User: The target is a ubiquitin-like domain-containing protein from Nepetoideae, possibly just one domain of it.

Target sequence: MASESPADATDDRIRVMMESPTADYYIVLKETSKVEVLMESVRKRWGPEYFTLHHGSQLMESHKKLTAYNVRDGSVIKVSYFAEFP

Starting minibinder: SNYTLEVEKIGRQEQRGERAVVLRVSLRDKNGNVLATQEALILEDGRVLLPSKEQFYEDLRNGIISEEDYERMYRKLKEAAEEYRRRRRRQ

Folding the sequences together gives this model.
Amino acid sequence: MASESPADATDDRIRVMMESPTADYYIVLKETSKVEVLMESVRKRWGPEYFTLHHGSQLMESHKKLTAYNVRDGSVIKVSYFAEFP
Amino acid sequence: SNYTLEVEKIGRQEQRGERAVVLRVSLRDKNGNVLATQEALILEDGRVLLPSKEQFYEDLRNGIISEEDYERMYRKLKEAAEEYRRRRRRQ
Repeated sequence: MASESPADATDDRIRVMMESPTADYYIVLKETSKVEVLMESVRKRWGPEYFTLHHGSQLMESHKKLTAYNVRDGSVIKVSYFAEFP
Repeated sequence: SNYTLEVEKIGRQEQRGERAVVLRVSLRDKNGNVLATQEALILEDGRVLLPSKEQFYEDLRNGIISEEDYERMYRKLKEAAEEYRRRRRRQ
């Protein structure tokens, strides 16, 4: 069976580094993806915690596309984790 | 300290099926330069979530803010969360 999936036919994906206080990792996705895809990646890696994503000084909202924040190939997205403060 | 603290609502996020309001506290010097920022999530039930101290240690290590300034930012965020919760209940 050939591996000519739609993803192979179009190379519009970008590689983004997810930068957190404890670890960094890369994710490859379409630049037209919603920010929610990045958020799901974080949840899969570290579980269902509260966090925000920033590109530069811009807070990224889950329903908007990566392009709304000028995220490009090689962009760094800062992950900030939150916990209830006693 | 001669710094000022400012709070602004900068957005919303949905996580785990729950909406959260994102607030930003900025510590500014007398000239208006931002020395540090901290964000908080305000959950629908009123809980305030802050980044861990590990996420703040870079600023503390570099001498940009003191632990006292961090605590002031935290108190300001809690006050803002309570005010936001009161406004929401009036809606």

Reply: Every structure and outcome here is predicted, and none comes from measurement.

User: What does p.Arg12Glu/p.Glu14Arg do to the binder?

Reply: It scores level with the start, which remains the parent sequence, the best design so far. Position 12 still only grazes target Glu61, while 14 brushes target Met39 and Arg43 as well as Ser62. Such glancing contacts probably leave charge unimportant.

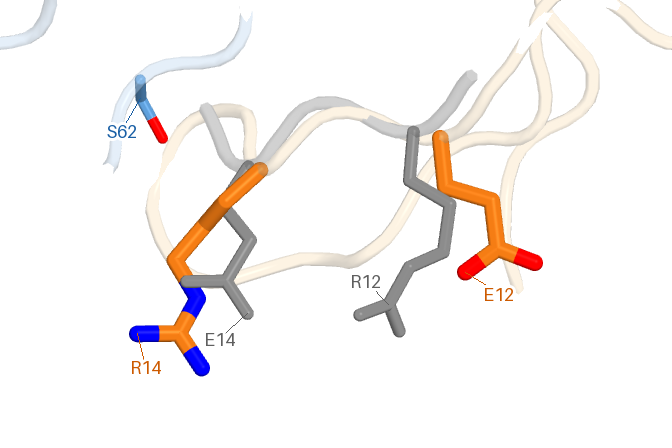
Edits p.Arg12Glu/p.Glu14Arg near target Ser62, with old side chains gray, new ones orange and target residues blue. Only one of the repeated predictions is pictured each time, with dashes for its possible hydrogen bonds; the text counts only contacts that most of the models share.

User: And p.Gly11Pro/p.Glu39Arg?

Reply: This mutant scores below the parent sequence and has no reliable placement on the target. In the parent, Glu39 hydrogen-bonds to target His54 and touches Phe82, while Gly11 skims target Leu59. Proline lacks a backbone NH and may disrupt the first strand.

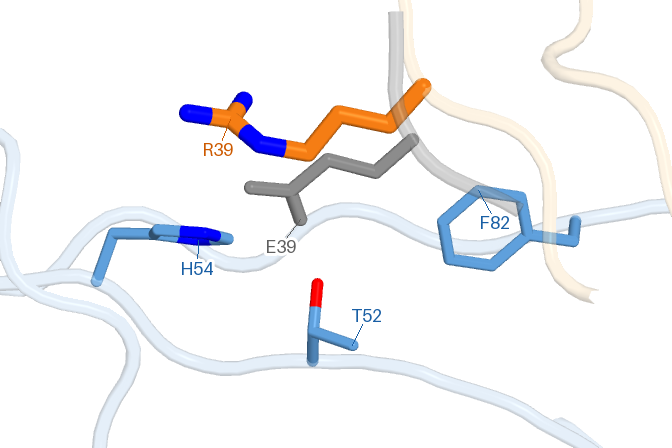
Edit p.Glu39Arg beside target Thr52, His54 and Phe82.

User: What about p.Gly11Pro/p.Leu49Ile?

Reply: It falls far below, with no dependable pose. Leu49, in the fourth strand, lies against target Tyr50, Phe82, Ala83 and Glu84. Isoleucine branches nearer the backbone and may fit poorly there, compounding any harm from proline.

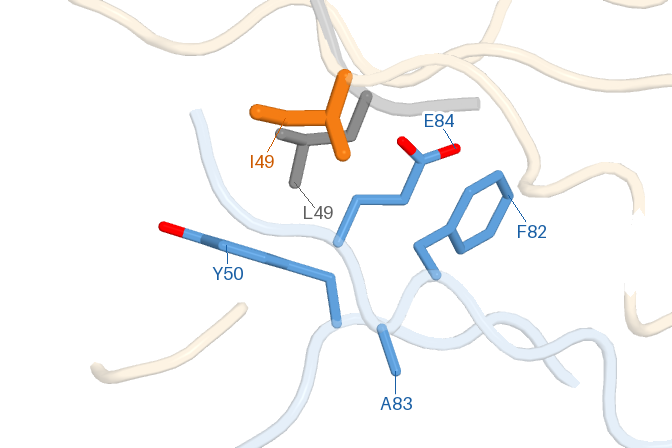
Edit p.Leu49Ile among target Tyr50, Phe82, Ala83 and Glu84.

User: How does p.Arg12Phe/p.Tyr74Trp fare?

Reply: The two designs score about alike, so the parent stays. Phe12 still just skims target Glu61. In the second helix, Trp74 loses tyrosine's contact with target Phe85, and binder Gln55 sheds several contacts, at no evident cost.

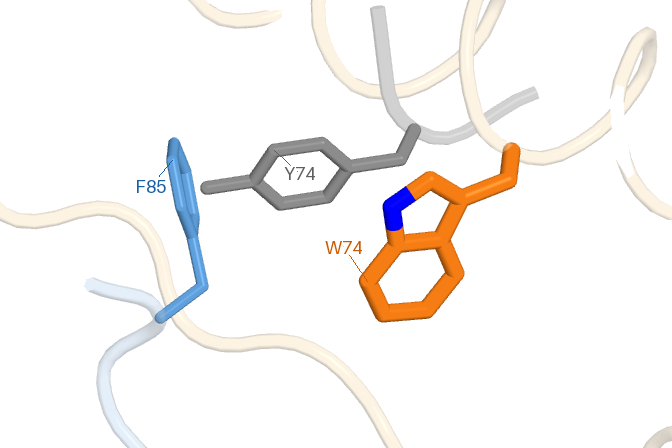
Edit p.Tyr74Trp near target Phe85.

User: And p.Val22Tyr/p.Val48Lys?

Reply: That scores far below, and its placement is uncertain. Val22, in the second strand, rests on target Thr52 and Leu59, where tyrosine may be too bulky. Val48 hardly reaches the target, but lysine could weaken its strand.

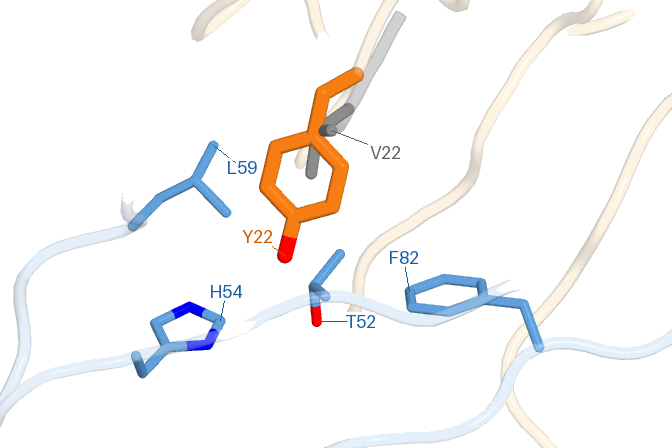
Edit p.Val22Tyr beside target Thr52, His54, Leu59 and Phe82.

User: What happens with p.Glu39Trp/p.Arg47Tyr?

Reply: The mutant lands far below the parent, without a trustworthy pose. Tyrosine cannot reproduce Arg47's salt bridge to target Glu84, and tryptophan may crowd the spot where Glu39 meets target His54. Either could be responsible.

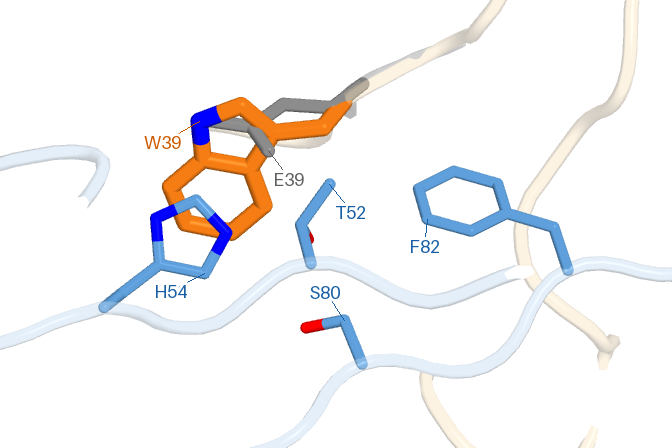
Edit p.Glu39Trp beside target His54 and Phe82.

User: Take p.Gly11Ile/p.Gln13Arg.

Reply: It scores below, with no convincing pose. Gln13 touches target Thr52 and hydrogen-bonds to the Met60 backbone. Longer arginine may not match that geometry, or isoleucine may crowd target Leu59.

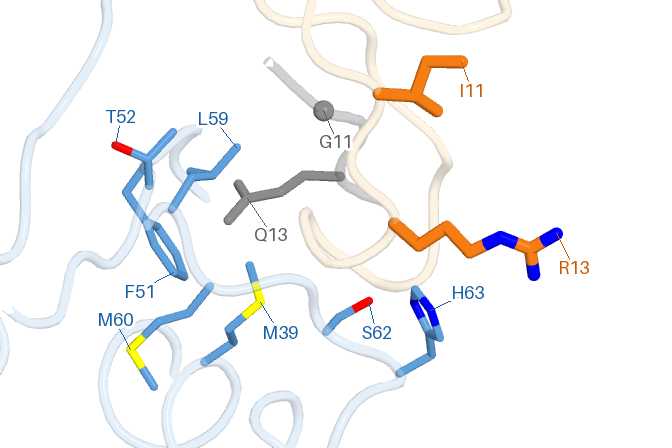
Edits p.Gly11Ile/p.Gln13Arg overlaid on the parent's pose, near target Thr52, Leu59 and Met60.

User: And p.Arg16Gln/p.Tyr74Asp?

Reply: Its score is about unchanged, and the starting design remains the parent. Loop residue 16 loses its hydrogen bond to the target's Pro48 backbone but still touches Pro48 and adds Arg43. Asp74 leaves target Phe85, again suggesting that contact is dispensable.

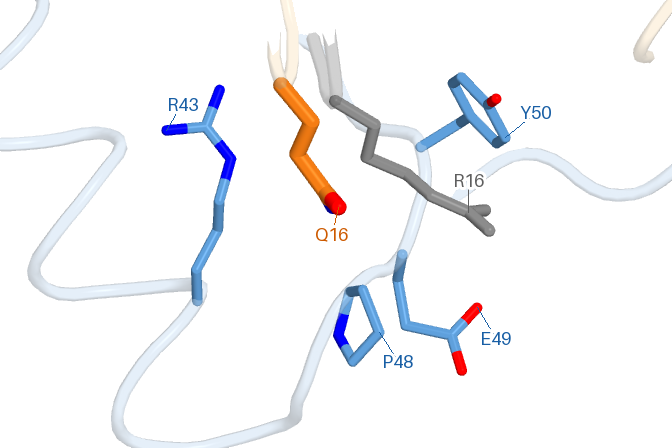
Edit p.Arg16Gln near target Arg43, Pro48 and Tyr50.

User: What of p.Leu43Phe/p.Leu50Val?

Reply: It scores level and is not kept. Phe43 meets target Tyr50 as leucine does. Val50 preserves the contact with target Phe85 and the backbone hydrogen bond to Ala83, which needs no particular side chain.

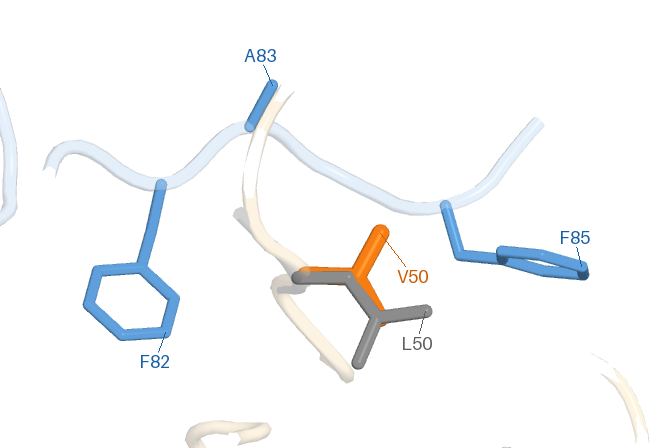
Edit p.Leu50Val beside target Phe82, Ala83 and Phe85.

User: How about p.Arg12Lys/p.Leu41Tyr?

Reply: This one drops far below and cannot be placed reliably. Leu41, in the third strand, sits against target Tyr50 and Phe82. Position 12 accepts very different residues, so the larger Tyr41 is the likelier cause.

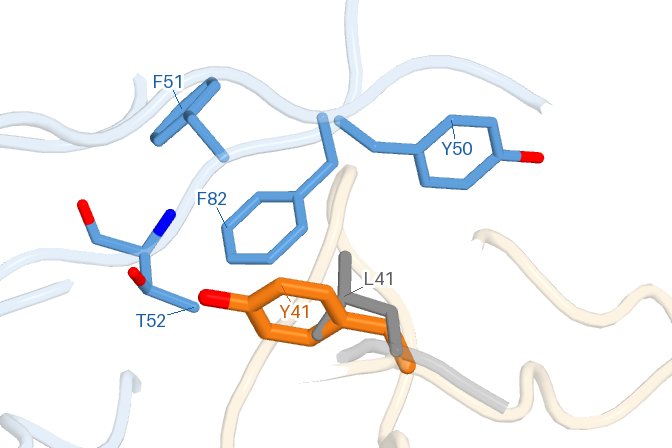
Edit p.Leu41Tyr overlaid on the parent's pose, near target Tyr50 and Phe82.

User: And p.Gln13Glu/p.Arg47Tyr?

Reply: Below the parent, with an unresolved pose. Glutamate lacks the amide NH that Gln13 can donate to the target's Met60 backbone, and Tyr47 again removes the charge facing target Glu84. Their effects cannot be separated.

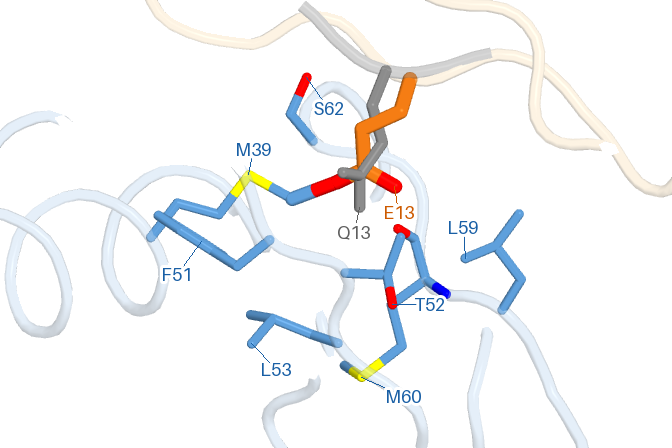
Edit p.Gln13Glu near target Thr52, Leu59 and Met60.

User: What does p.Gln13Arg/p.Leu41Lys give?

Reply: A score below the parent's and no secure pose. Lysine would bring a charge against target Tyr50 and Phe82, which probably suit leucine better, while Arg13 may disturb the bond to target Met60.

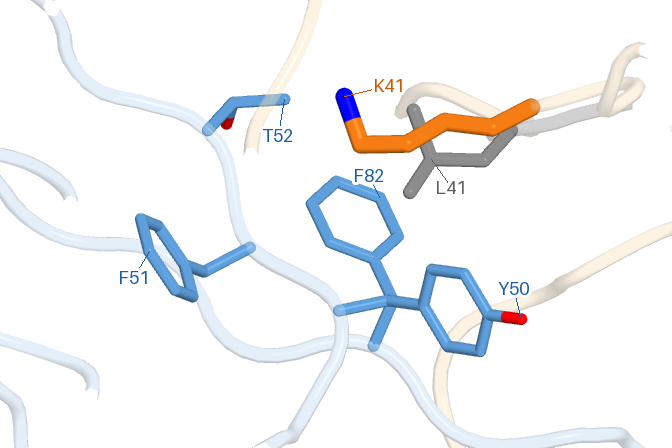
Edit p.Leu41Lys overlaid on the parent's pose, near target Tyr50 and Phe82.

User: And p.Arg16Glu/p.Leu49Val?

Reply: It scores far below, its position undetermined. Valine is shorter than leucine and branched like isoleucine, so it may underfill the space by target Tyr50 and Phe82. Reversing the charge beside target Pro48 could also contribute.

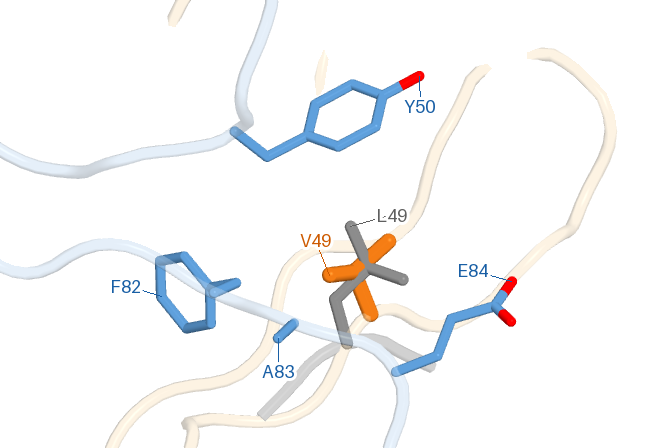
Edit p.Leu49Val among target Tyr50, Phe82, Ala83 and Glu84.

User: How does p.Glu39Arg/p.Gln55Asn compare?

Reply: It scores roughly even, leaving the parent in place. Arg39 still hydrogen-bonds to target His54 and touches Phe82, which points to proline as the problem in p.Gly11Pro/p.Glu39Arg. In the first helix, shorter Asn55 loses target Pro21 but keeps Ser80 and the hydrogen bond to Tyr81's backbone.

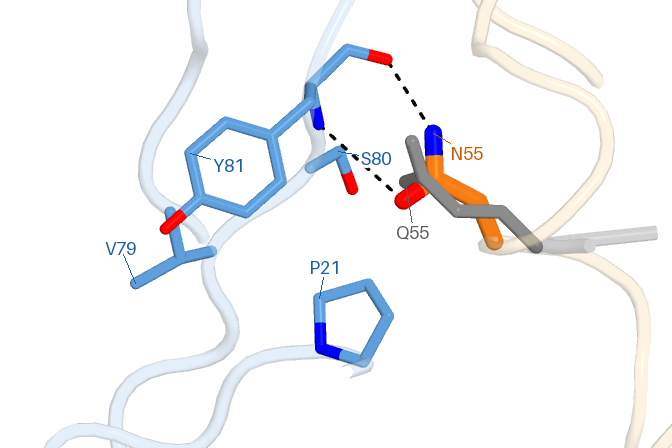
Edit p.Gln55Asn near target Pro21, Ser80 and Tyr81.

User: What about p.Leu43Asp/p.Gln55Trp?

Reply: The pair scores below, with no believable pose. Aspartate replaces a hydrophobic partner of target Tyr50 with a charge, and tryptophan may be too large for the site where either amide bonds to target Tyr81.

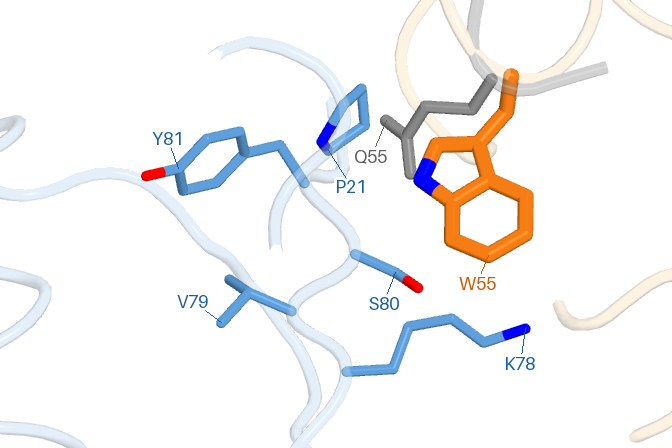
Edit p.Gln55Trp near target Pro21, Ser80 and Tyr81.

User: And p.Glu58Phe/p.Lys78Arg?

Reply: This mutant scores far above and becomes the parent sequence. Neither original helix residue holds a steady target contact. Now Phe58 lies against target Ser20 and Pro21, and Arg78 against target Phe85. Aromatic rings pair well with proline and arginine, so both edits plausibly help. Binder Val48 also gains a backbone hydrogen bond to Phe85, though binder Tyr74 loses touch with that residue.

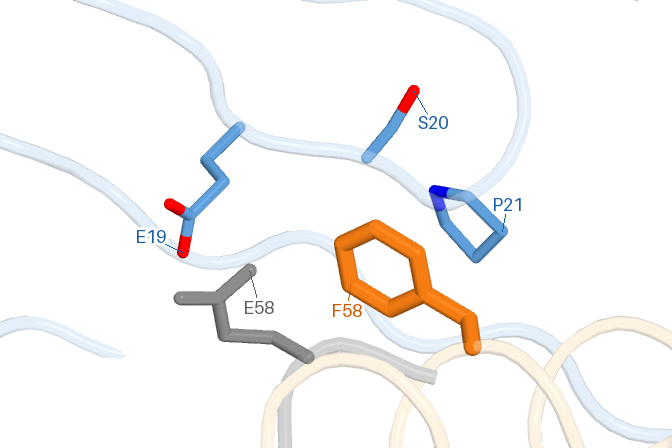
Edit p.Glu58Phe near target Ser20 and Pro21, with the old binder overlaid on the new pose.

User: On that parent, what does p.Leu43Phe/p.Leu49Phe do?

Reply: It scores above and is carried forward. Both rings keep the leucines' partners: target Tyr50 for Phe43, and target Tyr50, Phe82, Ala83 and Glu84 for Phe49. Binder Arg16 also reaches target Tyr50, and binder Glu82 reaches target Phe85. Phe43 gave no gain alongside Val50, so Phe49 may matter more, perhaps by filling this aromatic patch, but neither edit is isolated.

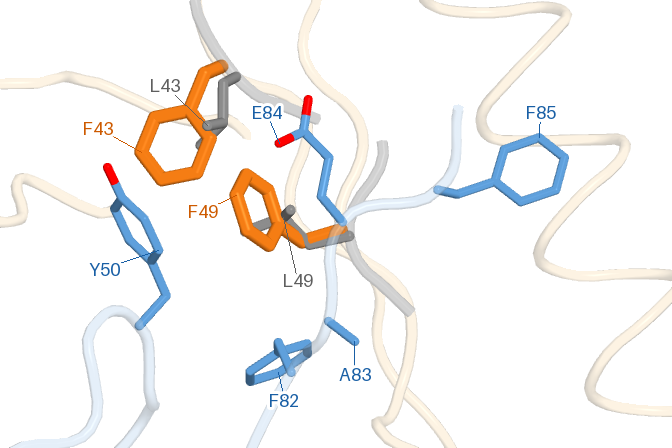
Edits p.Leu43Phe/p.Leu49Phe near target Tyr50, Phe82 and Phe85.

User: Which design is best overall?

Reply: The one carrying p.Leu43Phe/p.Leu49Phe/p.Glu58Phe/p.Lys78Arg. It scores far above the start, and its interface is confidently predicted.

Final sequence: SNYTLEVEKIGRQEQRGERAVVLRVSLRDKNGNVLATQEALIFEDGRVFLPSKEQFYFDLRNGIISEEDYERMYRKLREAAEEYRRRRRRQ

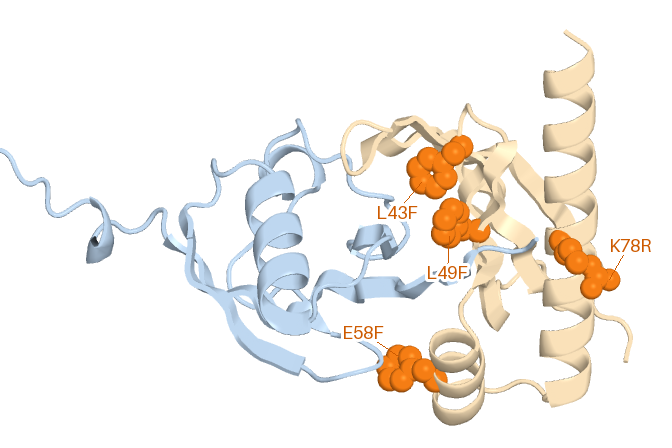
The final complex, target pale blue and binder pale orange, with changed side chains as orange spheres.

User: What does this target want from a binder?

Reply: The predictions favor hydrophobic cover for target Tyr50 and Phe82, from binder Leu41, Phe43 and Phe49, with binder residues 48, 50 and 52 hydrogen-bonding backbone to backbone along target Tyr81 to Phe85. From the helices, they favor Phe58 against target Pro21 and Arg78 against target Phe85.

They also favor keeping binder Gln13 by target Met60, compact Val22 by Leu59, Arg47 by Glu84, glutamate or arginine at 39 by His54, and an amide at 55 by Tyr81. Binder positions 12, 14 and 74 look tolerant.

The edits to avoid, all in the binder, appear to be proline or isoleucine at 11, valine or isoleucine at 49, large rings at 22, 39, 41 or 55, and charges at 13, 41 or 43. Each comes paired with another edit, so these warnings remain inferences.